Researcher: The target is purine nucleoside phosphorylase: MAAGYRHAAPIPGVTHAVTTRHGPAFGRVGTDEATAQAAAECAAHLRMDGTAWAHQMHGDVVLRATRHGLAGQADALWTTTPGLLLAGRSADCPIILVAGRRTDDTPVVGFAHASWRSTVQGITRNLLQAMDARPASLRAIIAPSAGPCCYEVGPEVREAALAALGPQAAAFFRSGHSDQENFDLWAANEAQLRAGGVAAERIQNMRVCTICQGRDFWSWRRQKEAAGRFAGLIGLG

The starting minibinder is: MKEFKGISEKEYEKHRENFEKFLKIIEKAAEKAKGKSFNKEEIFFNEVIDYAKKNGNPELYILFEKYLPELFEAFREILKEL

Modeller: All structures and binding effects here, however plausible, are computed rather than measured.

Researcher: What does E41Q+F45Q+E65Q do to the binder?

Modeller: It is predicted to bind far more weakly, so the start remains the running best. Originally, binder Glu41 touches target Lys224, Phe45 rests on target His58, and Glu65 hydrogen-bonds to target Arg28 and His55. The candidate cannot be placed reliably, and no single mutation can be blamed.

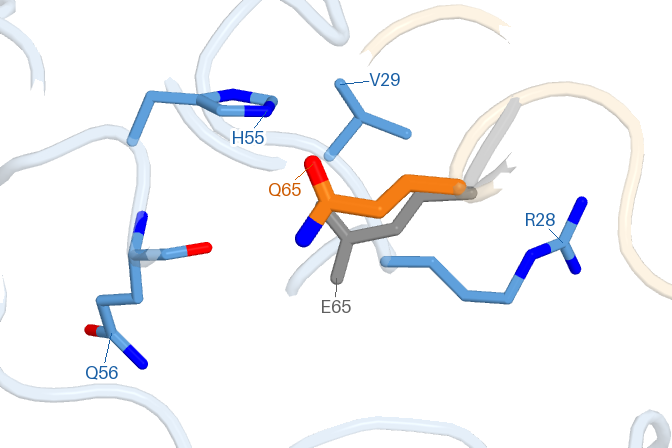
E65Q overlaid on the earlier pose, with the old side chain gray, the new one orange, and target residues including Arg28 and His55 blue. Each close-up shows one of several predicted models, with close polar atoms joined by dashes; the discussion ignores those that don't recur across predictions.

Researcher: What about L68K+F72M?

Modeller: The modelled interaction gets weaker. Both positions still touch target Trp220, but Lys68 loses leucine's contacts with target Arg28 and Glu225. It also sits near target Arg229, where like charges may repel.

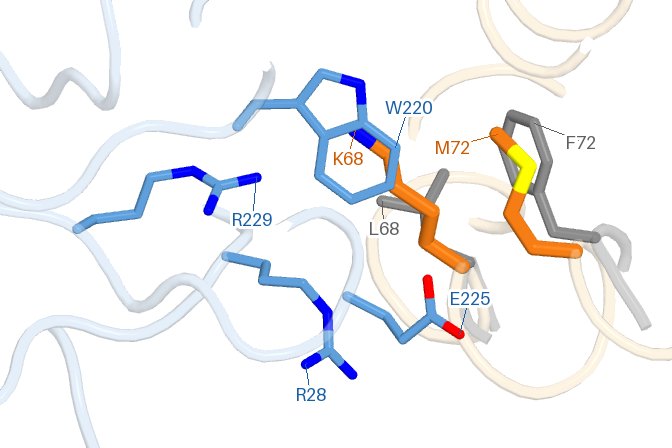
L68K+F72M beside target Arg28, Trp220, Glu225 and Arg229.

Researcher: And N39Q+F72L?

Modeller: This is expected to enhance affinity and becomes the running best. Leu72, in helix 3, keeps the contact with target Trp220 and adds Glu225, while loop residue Gln39 only grazes the target. Binder Glu41 also reaches Trp220. Leucine may fit better, though neither mutation is tested alone.

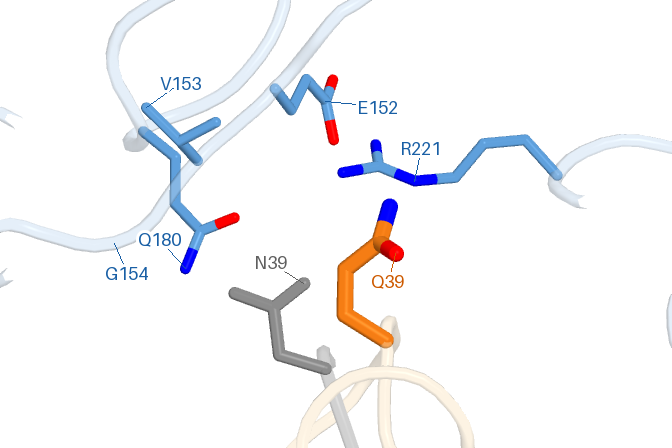
N39Q near target Glu152, Gln180 and Arg221.

Researcher: How does E27K+Y61F fare?

Modeller: It is predicted to bind more tightly, and both mutations carry forward. Position 27, in helix 1, makes no lasting target contact. Phe61 still lies against target Met57 and His58 but lacks tyrosine's hydrogen bond to His58. These contacts do not explain the gain.

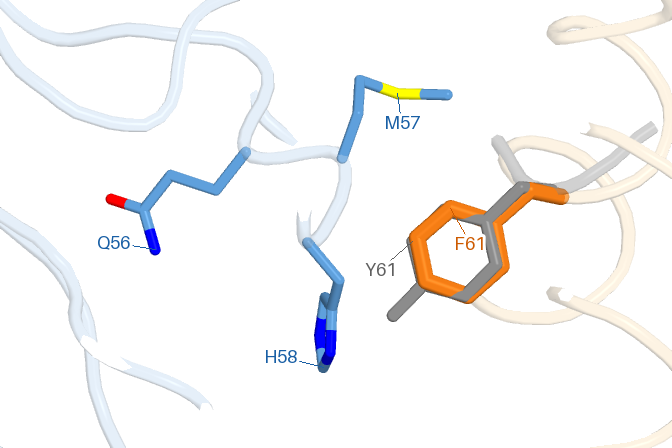
Y61F beside target Met57 and His58.

Researcher: What happens with F38M+E41Q+D50Q?

Modeller: A much weaker binder is expected, with no dependable pose. In the running best, Phe38 touches target Gln180, Glu41 meets target Trp220 and Lys224, and Asp50 forms a salt bridge with target Arg117. Removing two negative charges near basic residues may contribute.

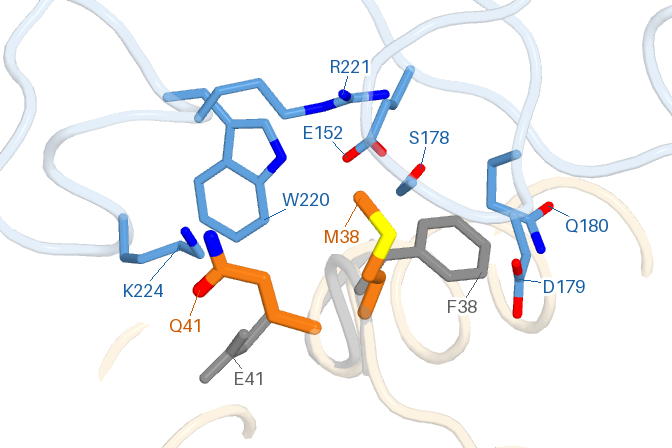
F38M+E41Q overlaid on the earlier pose, near target Gln180, Trp220 and Lys224.

Researcher: And E65R+R76K?

Modeller: The modelled interaction gets far weaker, and the binder's placement is uncertain. Beforehand, Glu65 makes a backbone hydrogen bond to target Arg28, and Arg76 pairs with target Glu225. Arg65 may be repelled by nearby target arginines, and lysine may pair less well.

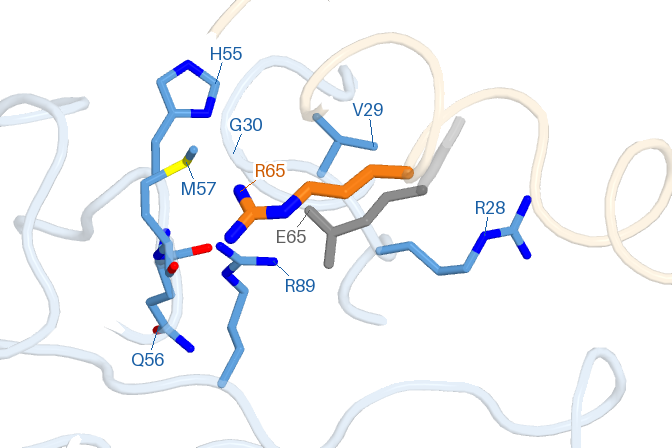
E65R superimposed on the earlier pose, near target Arg28, His55 and Arg89.

Researcher: What does E65Q+P69K do?

Modeller: Predicted affinity is essentially unchanged, so the running best stands. Gln65 keeps the backbone bond to target Arg28 and touches Val29, while Lys69 meets target Glu225 as proline does. A negative charge at 65 seems dispensable, at least in this pairing.

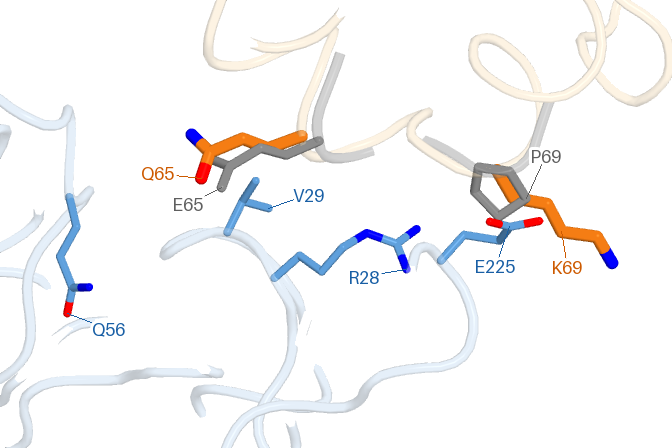
E65Q+P69K with target Arg28, Val29 and Glu225.

Researcher: How about E65Y+L72D?

Modeller: This is expected to reduce affinity sharply, leaving no trustworthy pose. Aspartate replaces a leucine lying against target Trp220 and Glu225, plausibly trading nonpolar contact for charge repulsion. Tyrosine's bulk near target Arg28 could also matter.

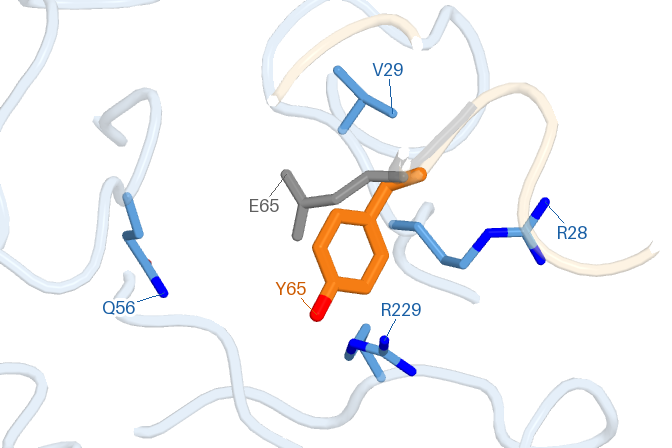
E65Y overlaid on the earlier pose, beside target Arg28, Val29 and Arg229.

Researcher: And F38L+P69V?

Modeller: It is predicted to bind more weakly. Val69 retains the contact with target Glu225, but Leu38 loses target Gln180 and only brushes Glu152. Binder Asn46 also stops resting against target Arg117. The loop may need phenylalanine's larger surface.

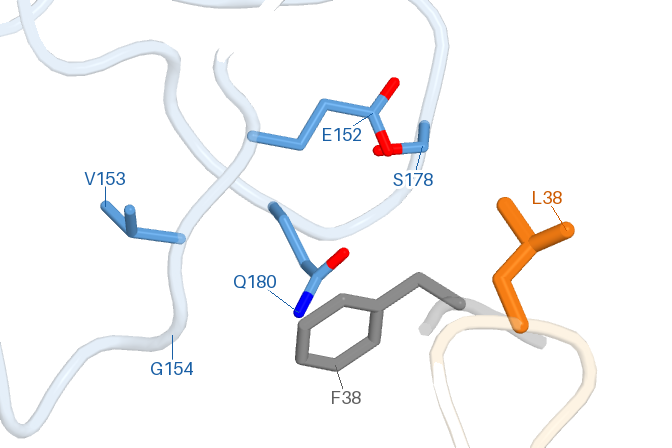
F38L near target Glu152 and Gln180.

Researcher: What comes of F38T+P58M+L72E?

Modeller: This candidate is expected to be a far weaker binder, and its position is unresolved. It removes the ring that meets target Gln180, replaces a proline skimming target Met57 and Gln73, and again puts an acid where Leu72 touches target Glu225. Any of these could contribute.

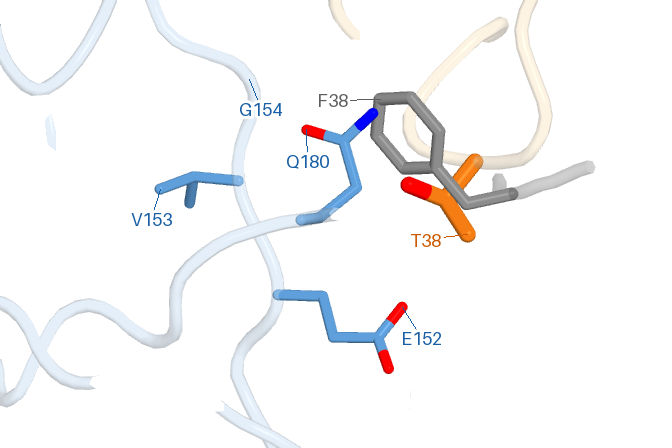
F38T beside target Glu152 and Gln180.

Researcher: What about E41Q+E65M?

Modeller: Predicted binding is much weaker, with no reliable arrangement. The mutations replace glutamates beside target Lys224 and Arg28, respectively. Every candidate containing E41Q has fared badly, which suggests that Glu41's charge matters, although it never changes alone.

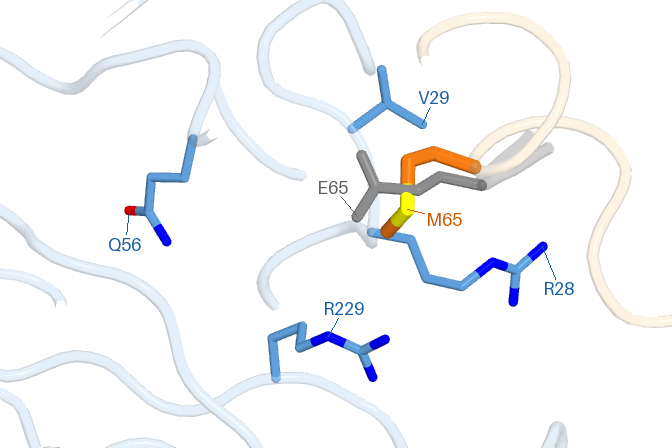
E65M superimposed on the earlier pose, near target Arg28 and Arg229.

Researcher: And N46L+I49M+L68I?

Modeller: The modelled interaction weakens greatly, and the new contacts cannot be established. Leucine's side chain cannot reproduce Asn46's hydrogen bond to target Arg117. The other mutations stay hydrophobic but change shape, perhaps disturbing the fit of position 49 against target His58 and of position 68 against target Trp220.

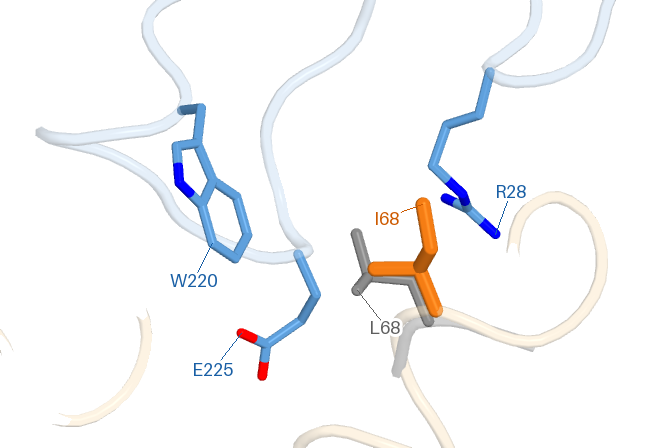
L68I overlaid on the earlier pose, among target Arg28, Trp220 and Glu225.

Researcher: How does K66L+L68M+R76A compare?

Modeller: It is expected to reduce affinity. Leu66 preserves the backbone bond to target Arg28, but Met68 loses contact with target Glu225, and Ala76 gives up the salt bridge to it. Those losses may outweigh a new hydrogen bond from binder Gln39 to target Arg221.

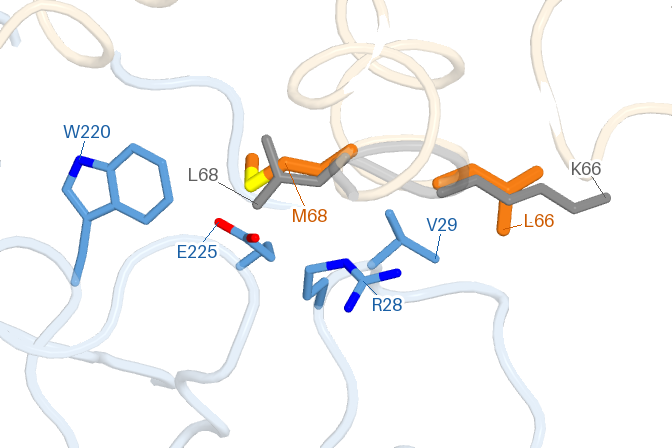
K66L+L68M with target Arg28, Trp220 and Glu225.

Researcher: What about E65L+L68W+P69H?

Modeller: It is predicted to bind far more weakly, without settling into a credible pose. All three positions lie in helix 3, where Leu68 nestles among target Arg28, Trp220 and Glu225. Tryptophan may crowd that space, though its effect cannot be separated from the others.

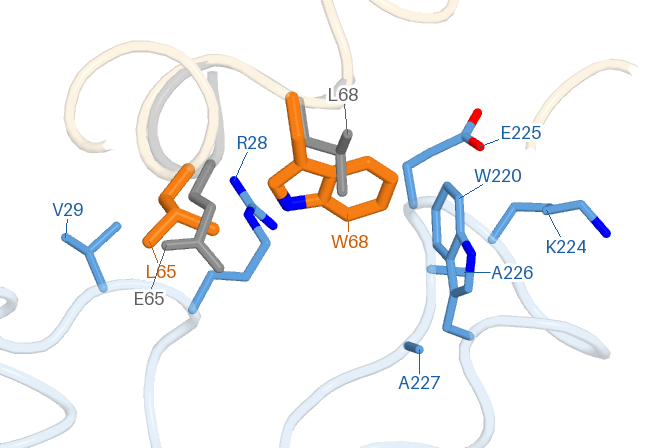
E65L+L68W overlaid on the earlier pose, near target Arg28, Trp220 and Glu225.

Researcher: And F38I+N46R?

Modeller: A large drop in affinity is expected, and the binding geometry is unclear. Arginine replaces an asparagine that hydrogen-bonds to target Arg117, probably bringing like charges together. The binder also loses the ring that touches target Gln180.

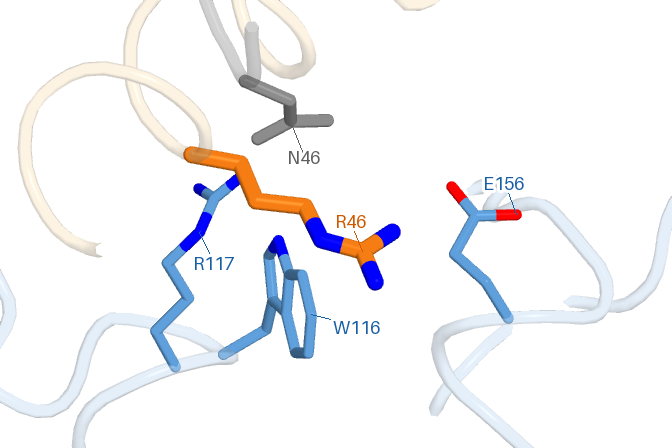
N46R beside target Trp116, Arg117 and Glu156.

Researcher: What does G35K+F45M+K53H do?

Modeller: The modelled interaction gets stronger, making this the running best. In helix 2, His53 hydrogen-bonds to the backbone of target Met57 rather than that of His58, and now leans against His58. Met45 gives up His58 but keeps target Trp220, while position 35 stays off the interface. Binder Glu65 gains a salt bridge with target Arg229 and packing against Arg28 and Val29, so the benefit may be partly indirect.

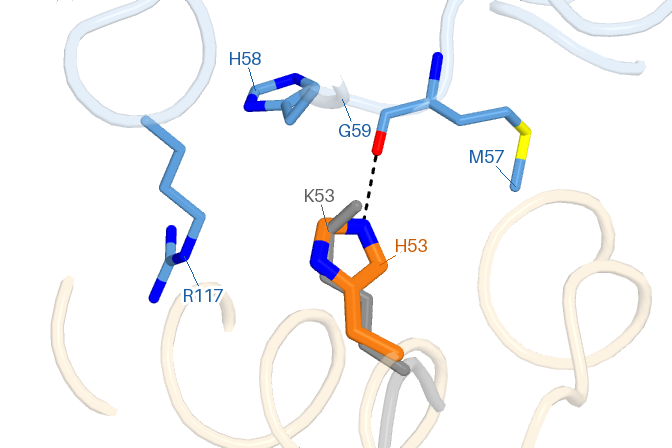
K53H with target Met57 and His58.

Researcher: How about I49F+L72Y?

Modeller: It is expected to be a much weaker binder. Phe49 still meets target His58 and Arg117, and Tyr72 still meets target Trp220 and Glu225. However, binder Pro58, Phe61 and Glu65 lose their packing against target Gln73, His58 and Arg28, respectively. The larger rings may push other parts of the interface apart.

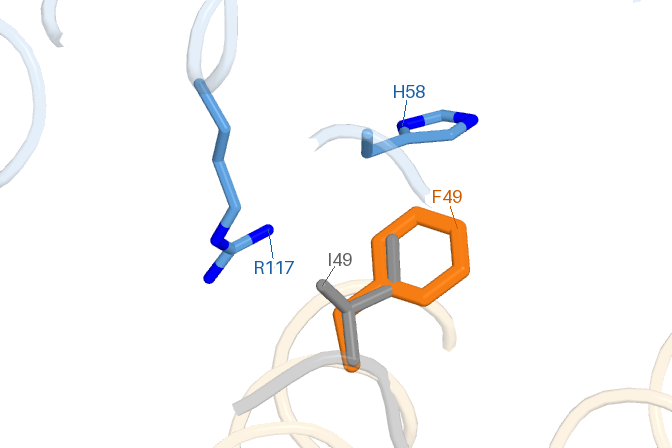
I49F beside target His58 and Arg117.

Researcher: And D50Y+I62N?

Modeller: This pair is predicted to bind more weakly. Asn62 keeps the contact with target His55, but Tyr50 only grazes target Arg117, where aspartate forms a salt bridge. Binder Asn46's hydrogen bond also shifts from Arg117 to target Trp116. A looser hold on Arg117 is a plausible cause.

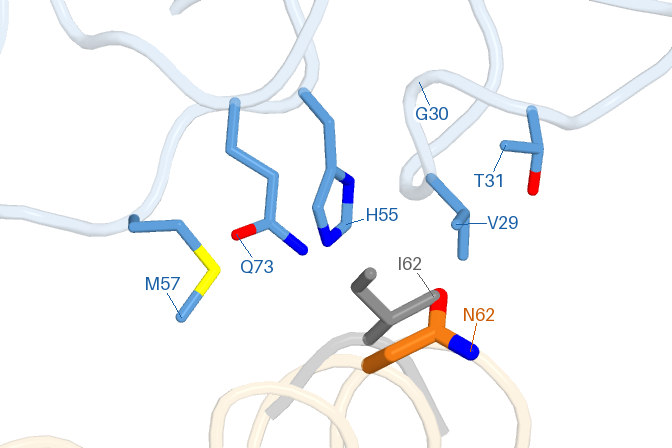
I62N near target Val29, His55 and Met57.

Researcher: Which design is best overall?

Modeller: The one carrying E27K+G35K+N39Q+F45M+K53H+Y61F+F72L. It is predicted to bind far more tightly than the start, with a confidently modelled interface: MKEFKGISEKEYEKHRENFEKFLKIIKKAAEKAKKKSFQKEEIFMNEVIDYAHKNGNPELFILFEKYLPELLEAFREILKEL

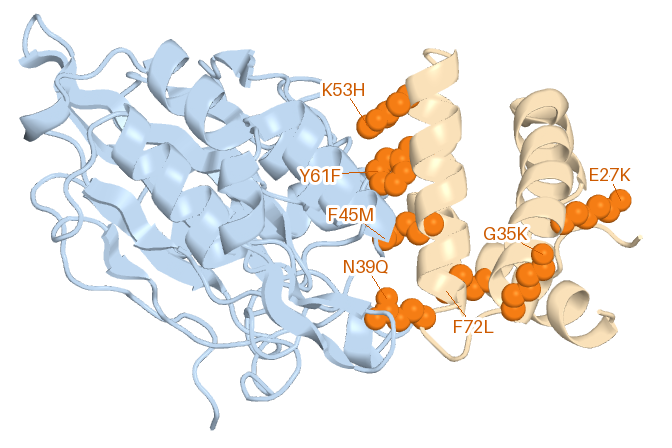
The whole final complex, with the target pale blue, the binder pale orange, and side chains that differ from the start as orange spheres.

Researcher: What does this target want from a binder?

Modeller: The predictions favor complementary charges around moderately sized hydrophobic side chains, although individual preferences are inferred from combined mutations. In binder helix 2, they favor Asn46 and acidic Asp50 facing target Arg117, Glu41 beside target Lys224, and Glu42 paired with target Arg221. In helix 3, Arg76 pairs with target Glu225 and Glu65 with target Arg229, while backbone bonds from positions 65 and 66 hold target Arg28.

For packing, they favor binder Met45, Leu68 and Leu72 around target Trp220, binder Ile49, His53 and Phe61 around target His58, and aromatic Phe38 against target Glu152 and Gln180.

They disfavor candidates with acids at binder position 72, positive charges at 46, 65 or 68, bulky rings at 49, 68 or 72, nonaromatic residues at 38, or neutral replacements for Glu41, Asp50 or Arg76.